# A walk through minibinder variants against the IS66 accessory protein TnpB

The target was the IS66 family insertion sequence element accessory protein TnpB, from Rhizobiaceae.

Target sequence: MIPSGVKVFLASHPIDFRKGPDSLLSLVRDAGSDPFNGALYVFRAKRADRVKIVWWDGSGVCLYAKRLEKAQFCWPRIGHHRVQLNHAQLLALVDGMDWKRVRSTPVKPPEIVG

Starting minibinder sequence: MSEEVKRKLSKLKEGKRYRVEILLYREGDGDYFEIIFIGNKEGAIEQVREWVNRAERKNLKVELKIVELPN

Modelled complex:
């Protein structure tokens, strides 16, 4: 599952989606962040139809990748810094919804559990 | 969780590293997502269990590949 209760950072610039988990962690480190702190680091492709999320789960590096066939993810304007999301905003983003309309004081979502 | 998945997991060894790839999709739906995990046996089992169980609850198709990595 994508972890809940951790910090979520969304990169504002697109990346080359041929990059794998270790290359993406290197990008996190190069940007001055700790790739092993358990936070979720979210990246976009140039085409806004693909997302990758990389994180360290304590036993390995995890990468979640999703592609939408007929829709696009709602991305921030390309800017100078990454954007921090709460968990509800992340879920909205991953579902292709307008995460910017999710309130900053989130209602706790159900955990993604069996 | 299918017996084939259980059998694949039973072959994993302590002290080895694995690349796990899990593709999840619905028939007739062009949306899909993929999980890639690189780590030890315990982590690999946990990822497969979590995502396969989720796929079963959500009626998603699963394609699973596990590759042992060089030490």
């Amino acid at each position: 599952m994508i972890p809940s209760g951790v910090k979520v950072f969304l990169a504002s610039h697109p990346i080359d989606f041929r990059k794998g988990p270790d290359s993406l962690l290197s990008l996190v480190r190069d940007a001055g962040s700790d790739p092993f702190n358990g936070a979720l680091y979210v990246f976009r492709a140039k085409r806004a139809d693909r997302v990758k999320i990389v994180w360290w789960d304590g036993s390995g590096v995890c990468l979640y990748a999703k592609r939408l066939e007929k829709a696009q993810f709602c991305w921030p304007r390309i800017g100078h810094h990454r954007v921090q999301l709460n968990h509800a905003q992340l879920l909205a983003l991953v579902d292709g919804m307008d995460w910017k309309r999710v309130r900053s004081t989130p209602v706790k979502p159900p955990e993604i559990v069996g | 969780m299918s017996e084939e998945v259980k059998r694949k997991l039973s072959k994993l060894k302590e002290g080895k590293r694995y690349r796990v790839e899990i593709l999840l999709y619905r028939e007739g739906d062009g949306d899909y997502f993929e999980i890639i995990f690189i780590g030890n046996k315990e982590g690999a089992i946990e990822q497969v269990r979590e995502w396969v169980n989720r796929a079963e609850r959500k009626n998603l198709k699963v394609e699973l590949k596990i590759v042992e990595l060089p030490n």

All structures and binding effects described here are computed predictions, and none was measured in an experiment.

## Variant 1: I35L and I38F

The predicted consequence of I35L with I38F was greatly weakened binding. In the starting design, the first parent, both isoleucines sat on the binder's second strand. I35 lay against target Y64, while I38 rested on target P21 and shared a backbone hydrogen bond with target V61. The variant could not be placed reliably on the target. Replacing β-branched side chains, which suit strands, may have spoiled the fit, but neither mutation could be blamed individually. Both were dropped.

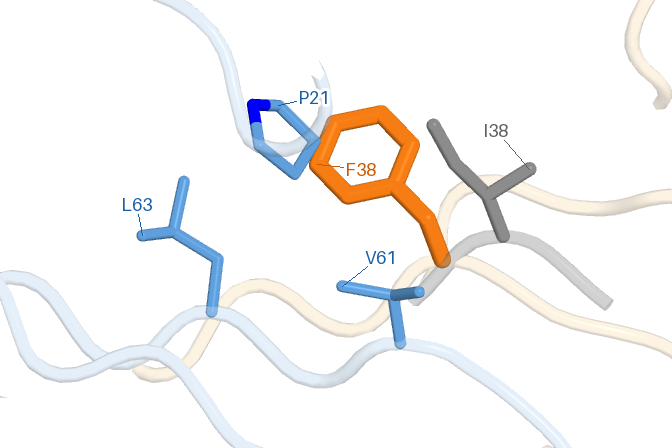
I38F beside target P21, V61 and L63, with the old side chain gray, the new one orange and target residues blue. Only one of the repeated predictions is pictured each time, with dashes for its possible hydrogen bonds; the discussion ignores those that don't recur across predictions.

## Variant 2: E46R

The modelled outcome of E46R for engagement of the target was a large improvement. On the binder's second helix, E46 had held a negative charge close to target D57. The arginine instead formed a salt bridge with that aspartate and a hydrogen bond to target S59. Relief of repulsion probably helped, though this variant could not separate that from the value of the new bonds. It became the parent.

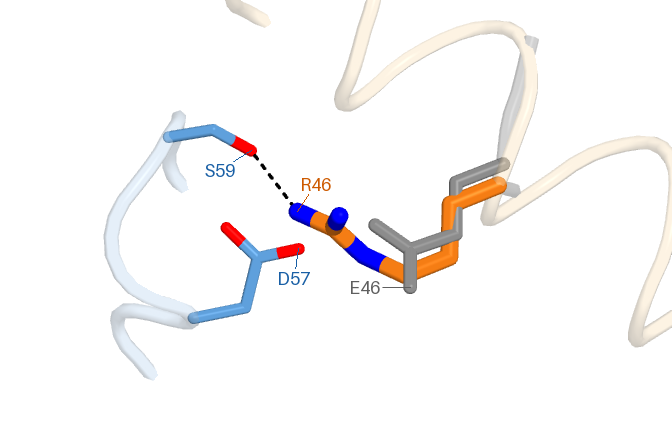
E46R with target D57 and S59.

## Variant 3: I35Y and G43Y

Next to the parent, the variant carrying I35Y and G43Y was predicted to bind far worse. Binder I35 had leaned on target Y64, and G43, in the binder's second helix, had only grazed target S59. No dependable arrangement of the complex emerged with the tyrosines. Either ring might have been too bulky for its site, and neither was kept.

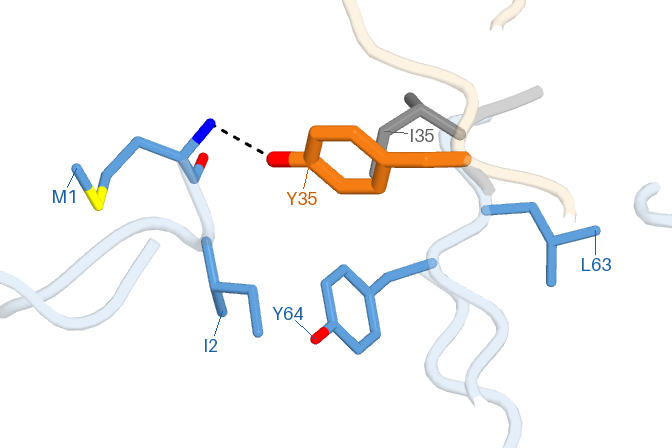
I35Y with target M1, I2, L63 and Y64.

## Variant 4: I38E and E50R

With I38E and E50R, the computed affinity for the target fell. Binder position 38 kept its backbone bond to target V61, but gave up nonpolar contact with target P21 and V61 and brought a carboxylate near target D22. On the binder's second helix, E50R traded a hydrogen bond to the backbone of target M1 for packing against that residue. Lost packing and repulsion at position 38 offered a plausible explanation, although the pair did not isolate it. The parent stood.

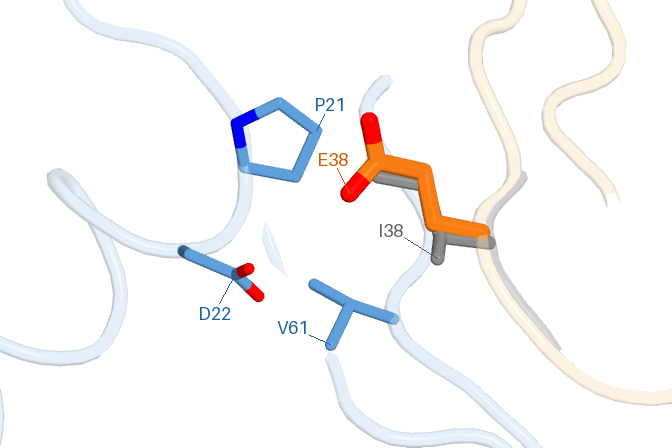
I38E with target P21, D22 and V61.

## Variant 5: D29S and N40T

The prediction for D29S with N40T placed the variant above the parent. Both positions lay in binder loops. S29, like the aspartate before it, scarcely reached target E69, whereas T40 turned a glancing contact with target S59 into a hydrogen bond between backbones. That bond may have extended the pairing along the binder's second strand, and removing an acid near target E69 may also have helped. Credit could not be divided, and both mutations were carried forward.

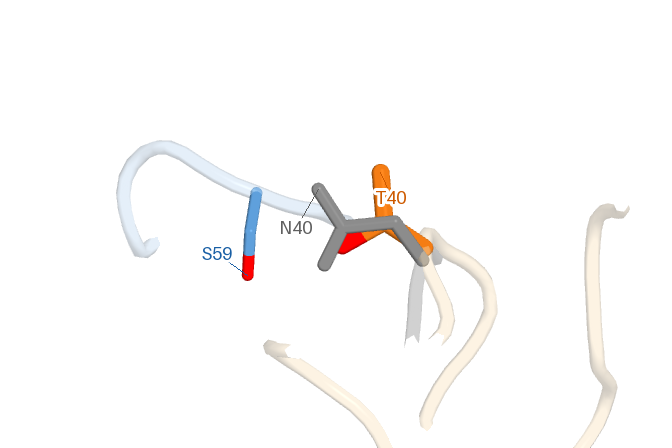
N40T with target S59.

## Variant 6: I38Y

The modelled binding outlook for I38Y was strongly negative. The tyrosine still met target P21 and kept the backbone bond to target V61, but no longer nestled against that valine. Binder I36 also lost contact with target P21. A long ring with a polar tip seemed a poor match for a patch that had accommodated compact, nonpolar isoleucine, so I38 stayed.

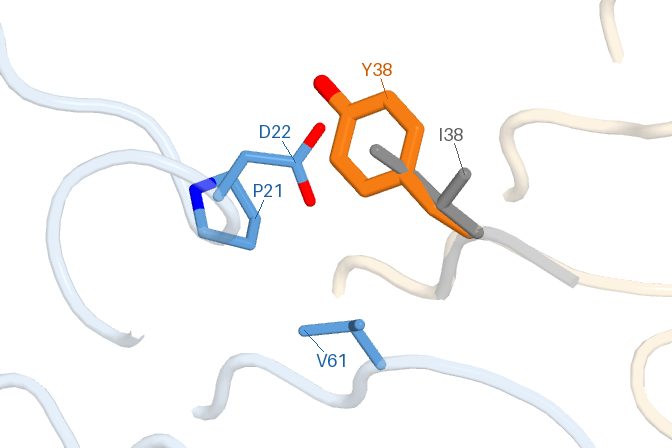
I38Y with target P21, D22 and V61.

## Variant 7: I36V

The expected consequence of I36V was roughly preserved binding. At this position on the binder's second strand, valine touched target P21 and L63 as isoleucine had, and maintained the backbone bond to L63. Valine is one carbon smaller but still β-branched and nonpolar, which probably explained the tolerance. The parent retained I36.

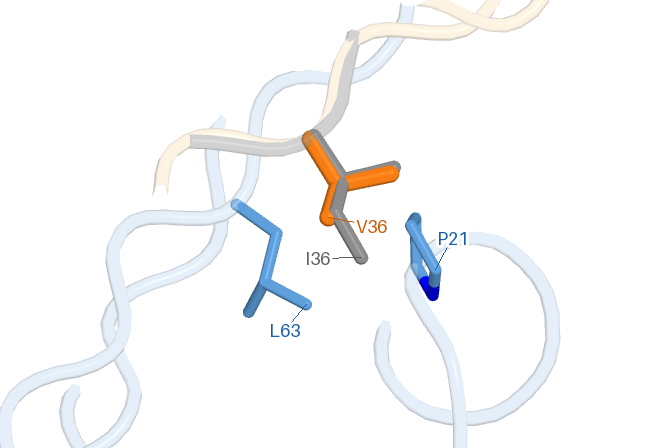
I36V with target P21 and L63.

## Variant 8: F37Y

For engagement of the target, the predicted outcome of F37Y was essentially no change. F37, on the binder's second strand, had covered target S59, G60 and C62. Tyrosine stayed against the latter two and made hydrogen bonds to both the side chain and backbone of S59. Meanwhile, binder T40 lost its own backbone bond to that serine, so the gains and losses may have cancelled. F37 was retained.

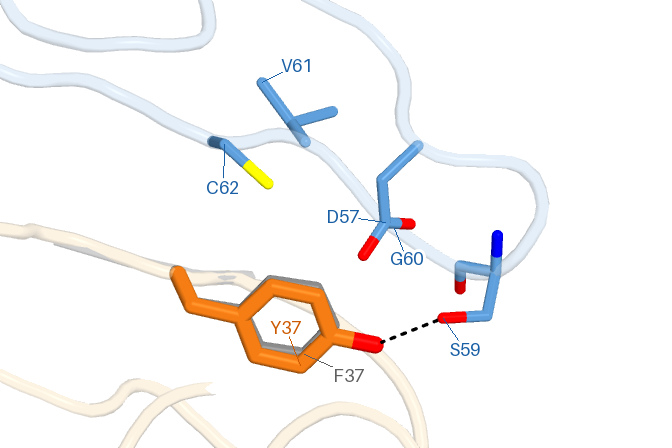
F37Y with target D57, S59, G60, V61 and C62.

## Variant 9: N53R

Compared with the parent, the N53R variant was predicted to bind about equally well. Neither asparagine nor arginine made a lasting contact with the target from this site on the binder's second helix. The added positive charge presumably had no partner within reach, and the mutation was not adopted.

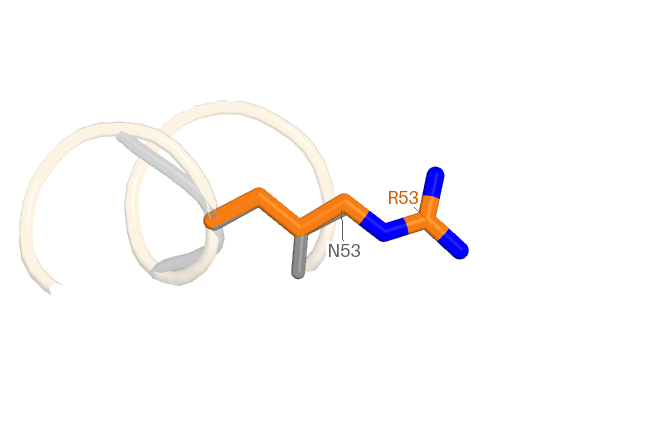
N53R, with no target residue close enough to be drawn.

## Variant 10: E34Q and G43A

With E34Q and G43A, the modelled affinity dropped sharply. On the binder's strand, Q34 preserved the backbone bond to target A65, and on its helix, A43 brushed target S59 as glycine had. The losses appeared elsewhere: binder F37 came away from target S59, binder I38 stopped packing against target V61, and binder T40 lost its bond to S59. The added methyl group might have crowded this end of the strand, but an effect of the lost charge could not be excluded. Both mutations were discarded.

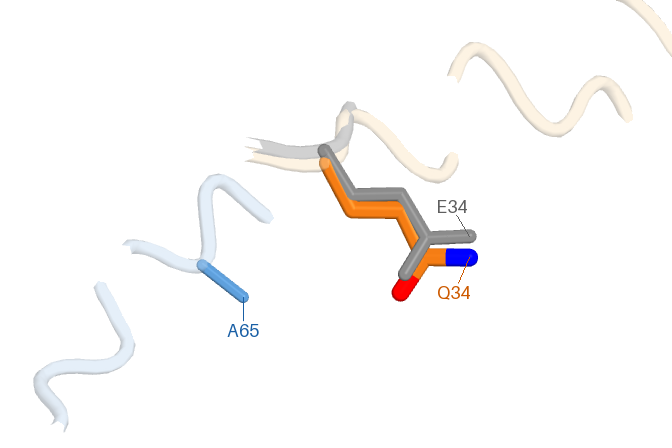
E34Q with target A65.

## Variant 11: F37D

Modelling F37D against the target put it far below the parent. The binder's phenyl ring had lain across target S59, G60 and C62, and with aspartate there was no trustworthy binding geometry to inspect. Since tyrosine had been tolerated, the site probably needed a broad ring surface that a short, charged side chain could not supply. The parent was unchanged.

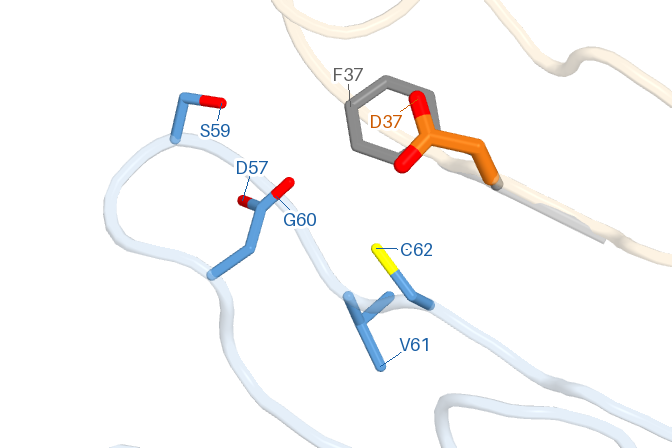
F37D with target D57, S59, G60, V61 and C62.

## Variant 12: G30K and W51K

For G30K with W51K, the predicted binding outlook was much poorer. In the binder loop, K30 kept the backbone hydrogen bond to target E69 and added packing against it. On the second helix, W51 had spanned target M1, I2 and Y64, whereas lysine reached only M1, touching it and bonding to its backbone. Binder E50 lost its bond to that methionine, and binder L24 gained contact with it. Losing the wide indole surface was the likelier cause, though neither mutation was tested alone. Neither was kept.

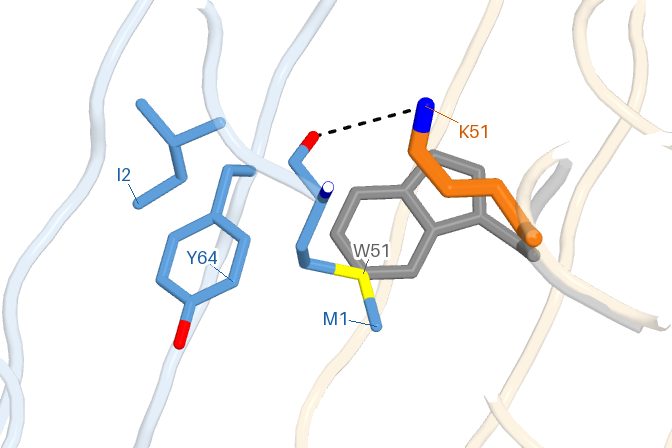
W51K with target M1, I2 and Y64.

## Variant 13: D31N

The computed consequence of D31N was weakened binding. In the loop leading into the binder's second strand, both residues sat against target L68 and hydrogen-bonded to the backbone of target E69. Asparagine also removed a negative charge near that glutamate, which would ordinarily seem helpful. The contacts did not explain this result, and D31 remained.

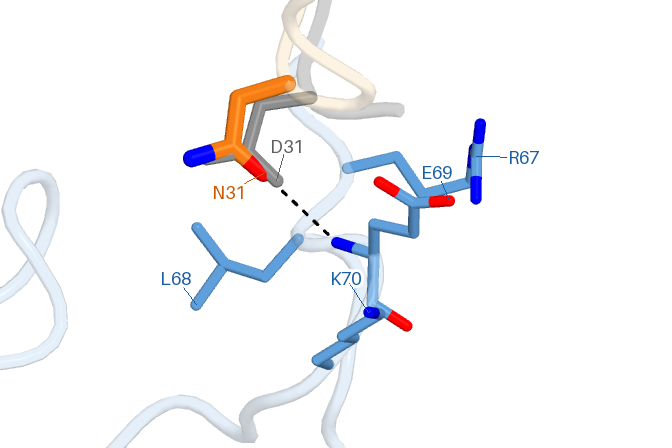
D31N with target R67, L68, E69 and K70.

## Variant 14: F33W

The outcome predicted for F33W was a large loss of engagement. F33, on the binder's second strand, had rested against target Y64 and K66. Tryptophan found no stable contact, and the binder shifted. Binder G30 and D31 lost their bonds to target E69, and D31 left target L68. In the new position, binder E34 formed a salt bridge with target K52 and touched target L63, while binder R26 approached the like-charged target R50. The larger ring apparently did not fit the original arrangement, and the parent stood.

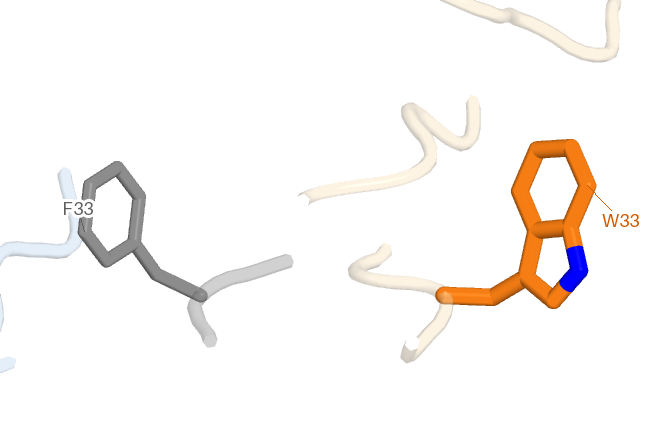
F33W, with the old binder laid onto the new pose and no target residue close enough to be drawn.

## Variant 15: F33E

Set beside the parent, the F33E variant was predicted to bind better. Glutamate maintained the packing against target Y64 and K66 and added a hydrogen bond to Y64, although binder I36 lost side-chain contact with target L63. A slim, flexible side chain seemed able to supply enough surface while offering the tyrosine a polar partner. The nearby lysine might also have favored an acid, but no salt bridge was seen. This variant became the parent.

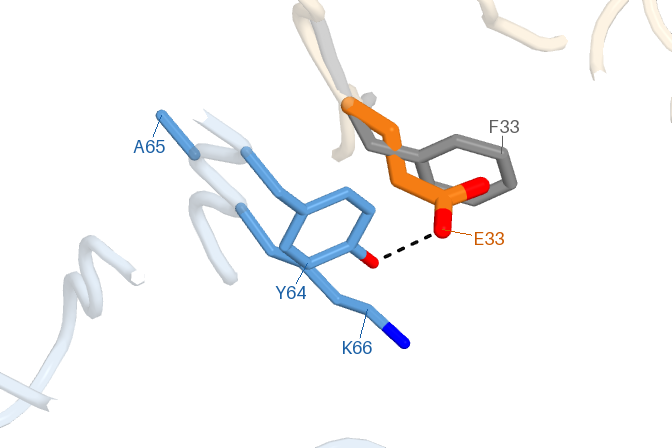
F33E with target Y64, A65 and K66.

## Variant 16: R46N and R54L

With R46N and R54L, the expected affinity stayed about where it was. On the binder's second helix, N46 gave up the salt bridge to target D57 and the hydrogen bond to target S59, while L54 lay against target M1 as arginine had. This suggested that E46R had helped largely by removing an acid, although leucine could have masked a loss at position 46. The parent kept both arginines.

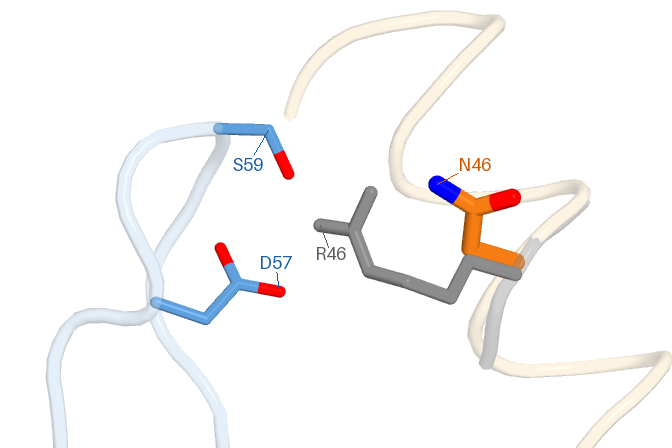
R46N with target D57 and S59.

## Variant 17: E50R

The prediction for E50R placed it about level with the parent. Binder E50 had hydrogen-bonded to the backbone of target M1, whereas arginine only skimmed that residue, so the bond appeared dispensable. This also pointed to I38E as the main liability in variant 4, though the parent had changed since then. E50 was retained.

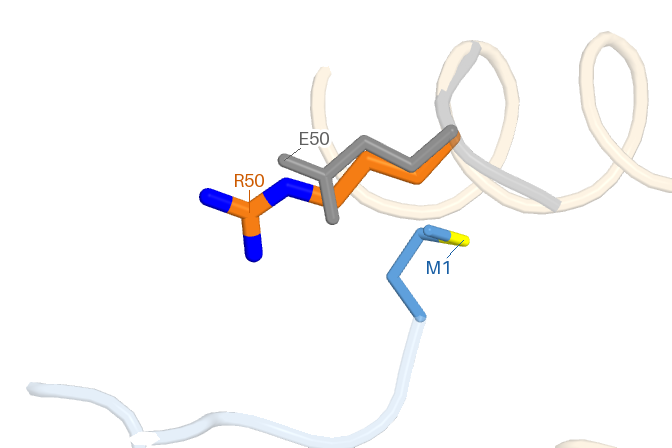
E50R with target M1.

## The resulting design and what the target favors

The best design carried D29S, F33E, N40T and E46R. Its interface was modelled with confidence, and its predicted binding was far better than that of the start.

Final sequence: MSEEVKRKLSKLKEGKRYRVEILLYREGSGDYEEIIFIGTKEGAIRQVREWVNRAERKNLKVELKIVELPN

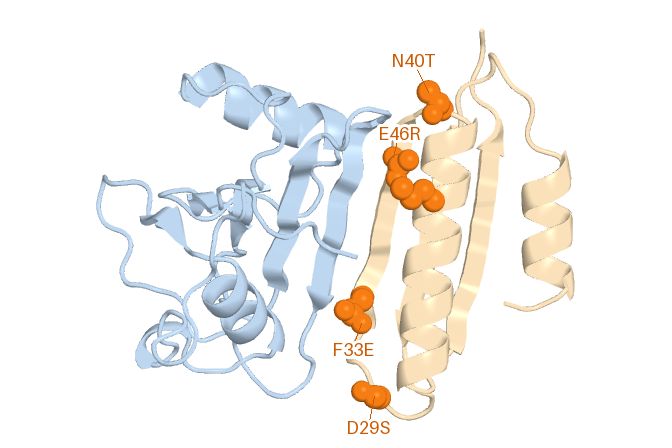
The whole final complex, with the target pale blue, the binder pale orange and side chains that differ from the start as orange spheres.

The predictions favored a binder strand paired with the target's backbone, with binder positions 32, 34, 36 and 38 bonding to target R67, A65, L63 and V61, respectively. The flanking binder loops held target E69 through G30 and D31, and target S59 through T40. Along the strand, the preferred side chains were glutamate at 33, isoleucine or valine at 36, phenylalanine or tyrosine at 37, and isoleucine at 38.

On the binder's second helix, the predictions favored a non-acidic residue at 46, facing target D57, while positions 50 and 53 tolerated arginine. Keeping binder E34, I35, G43 and the broad ring of W51 looked prudent, although these were changed only in pairs. The binder substitutions to avoid, according to the predictions, were asparagine at 31, tryptophan at 33, aspartate at 37, and an aromatic ring or probably an acid at 38.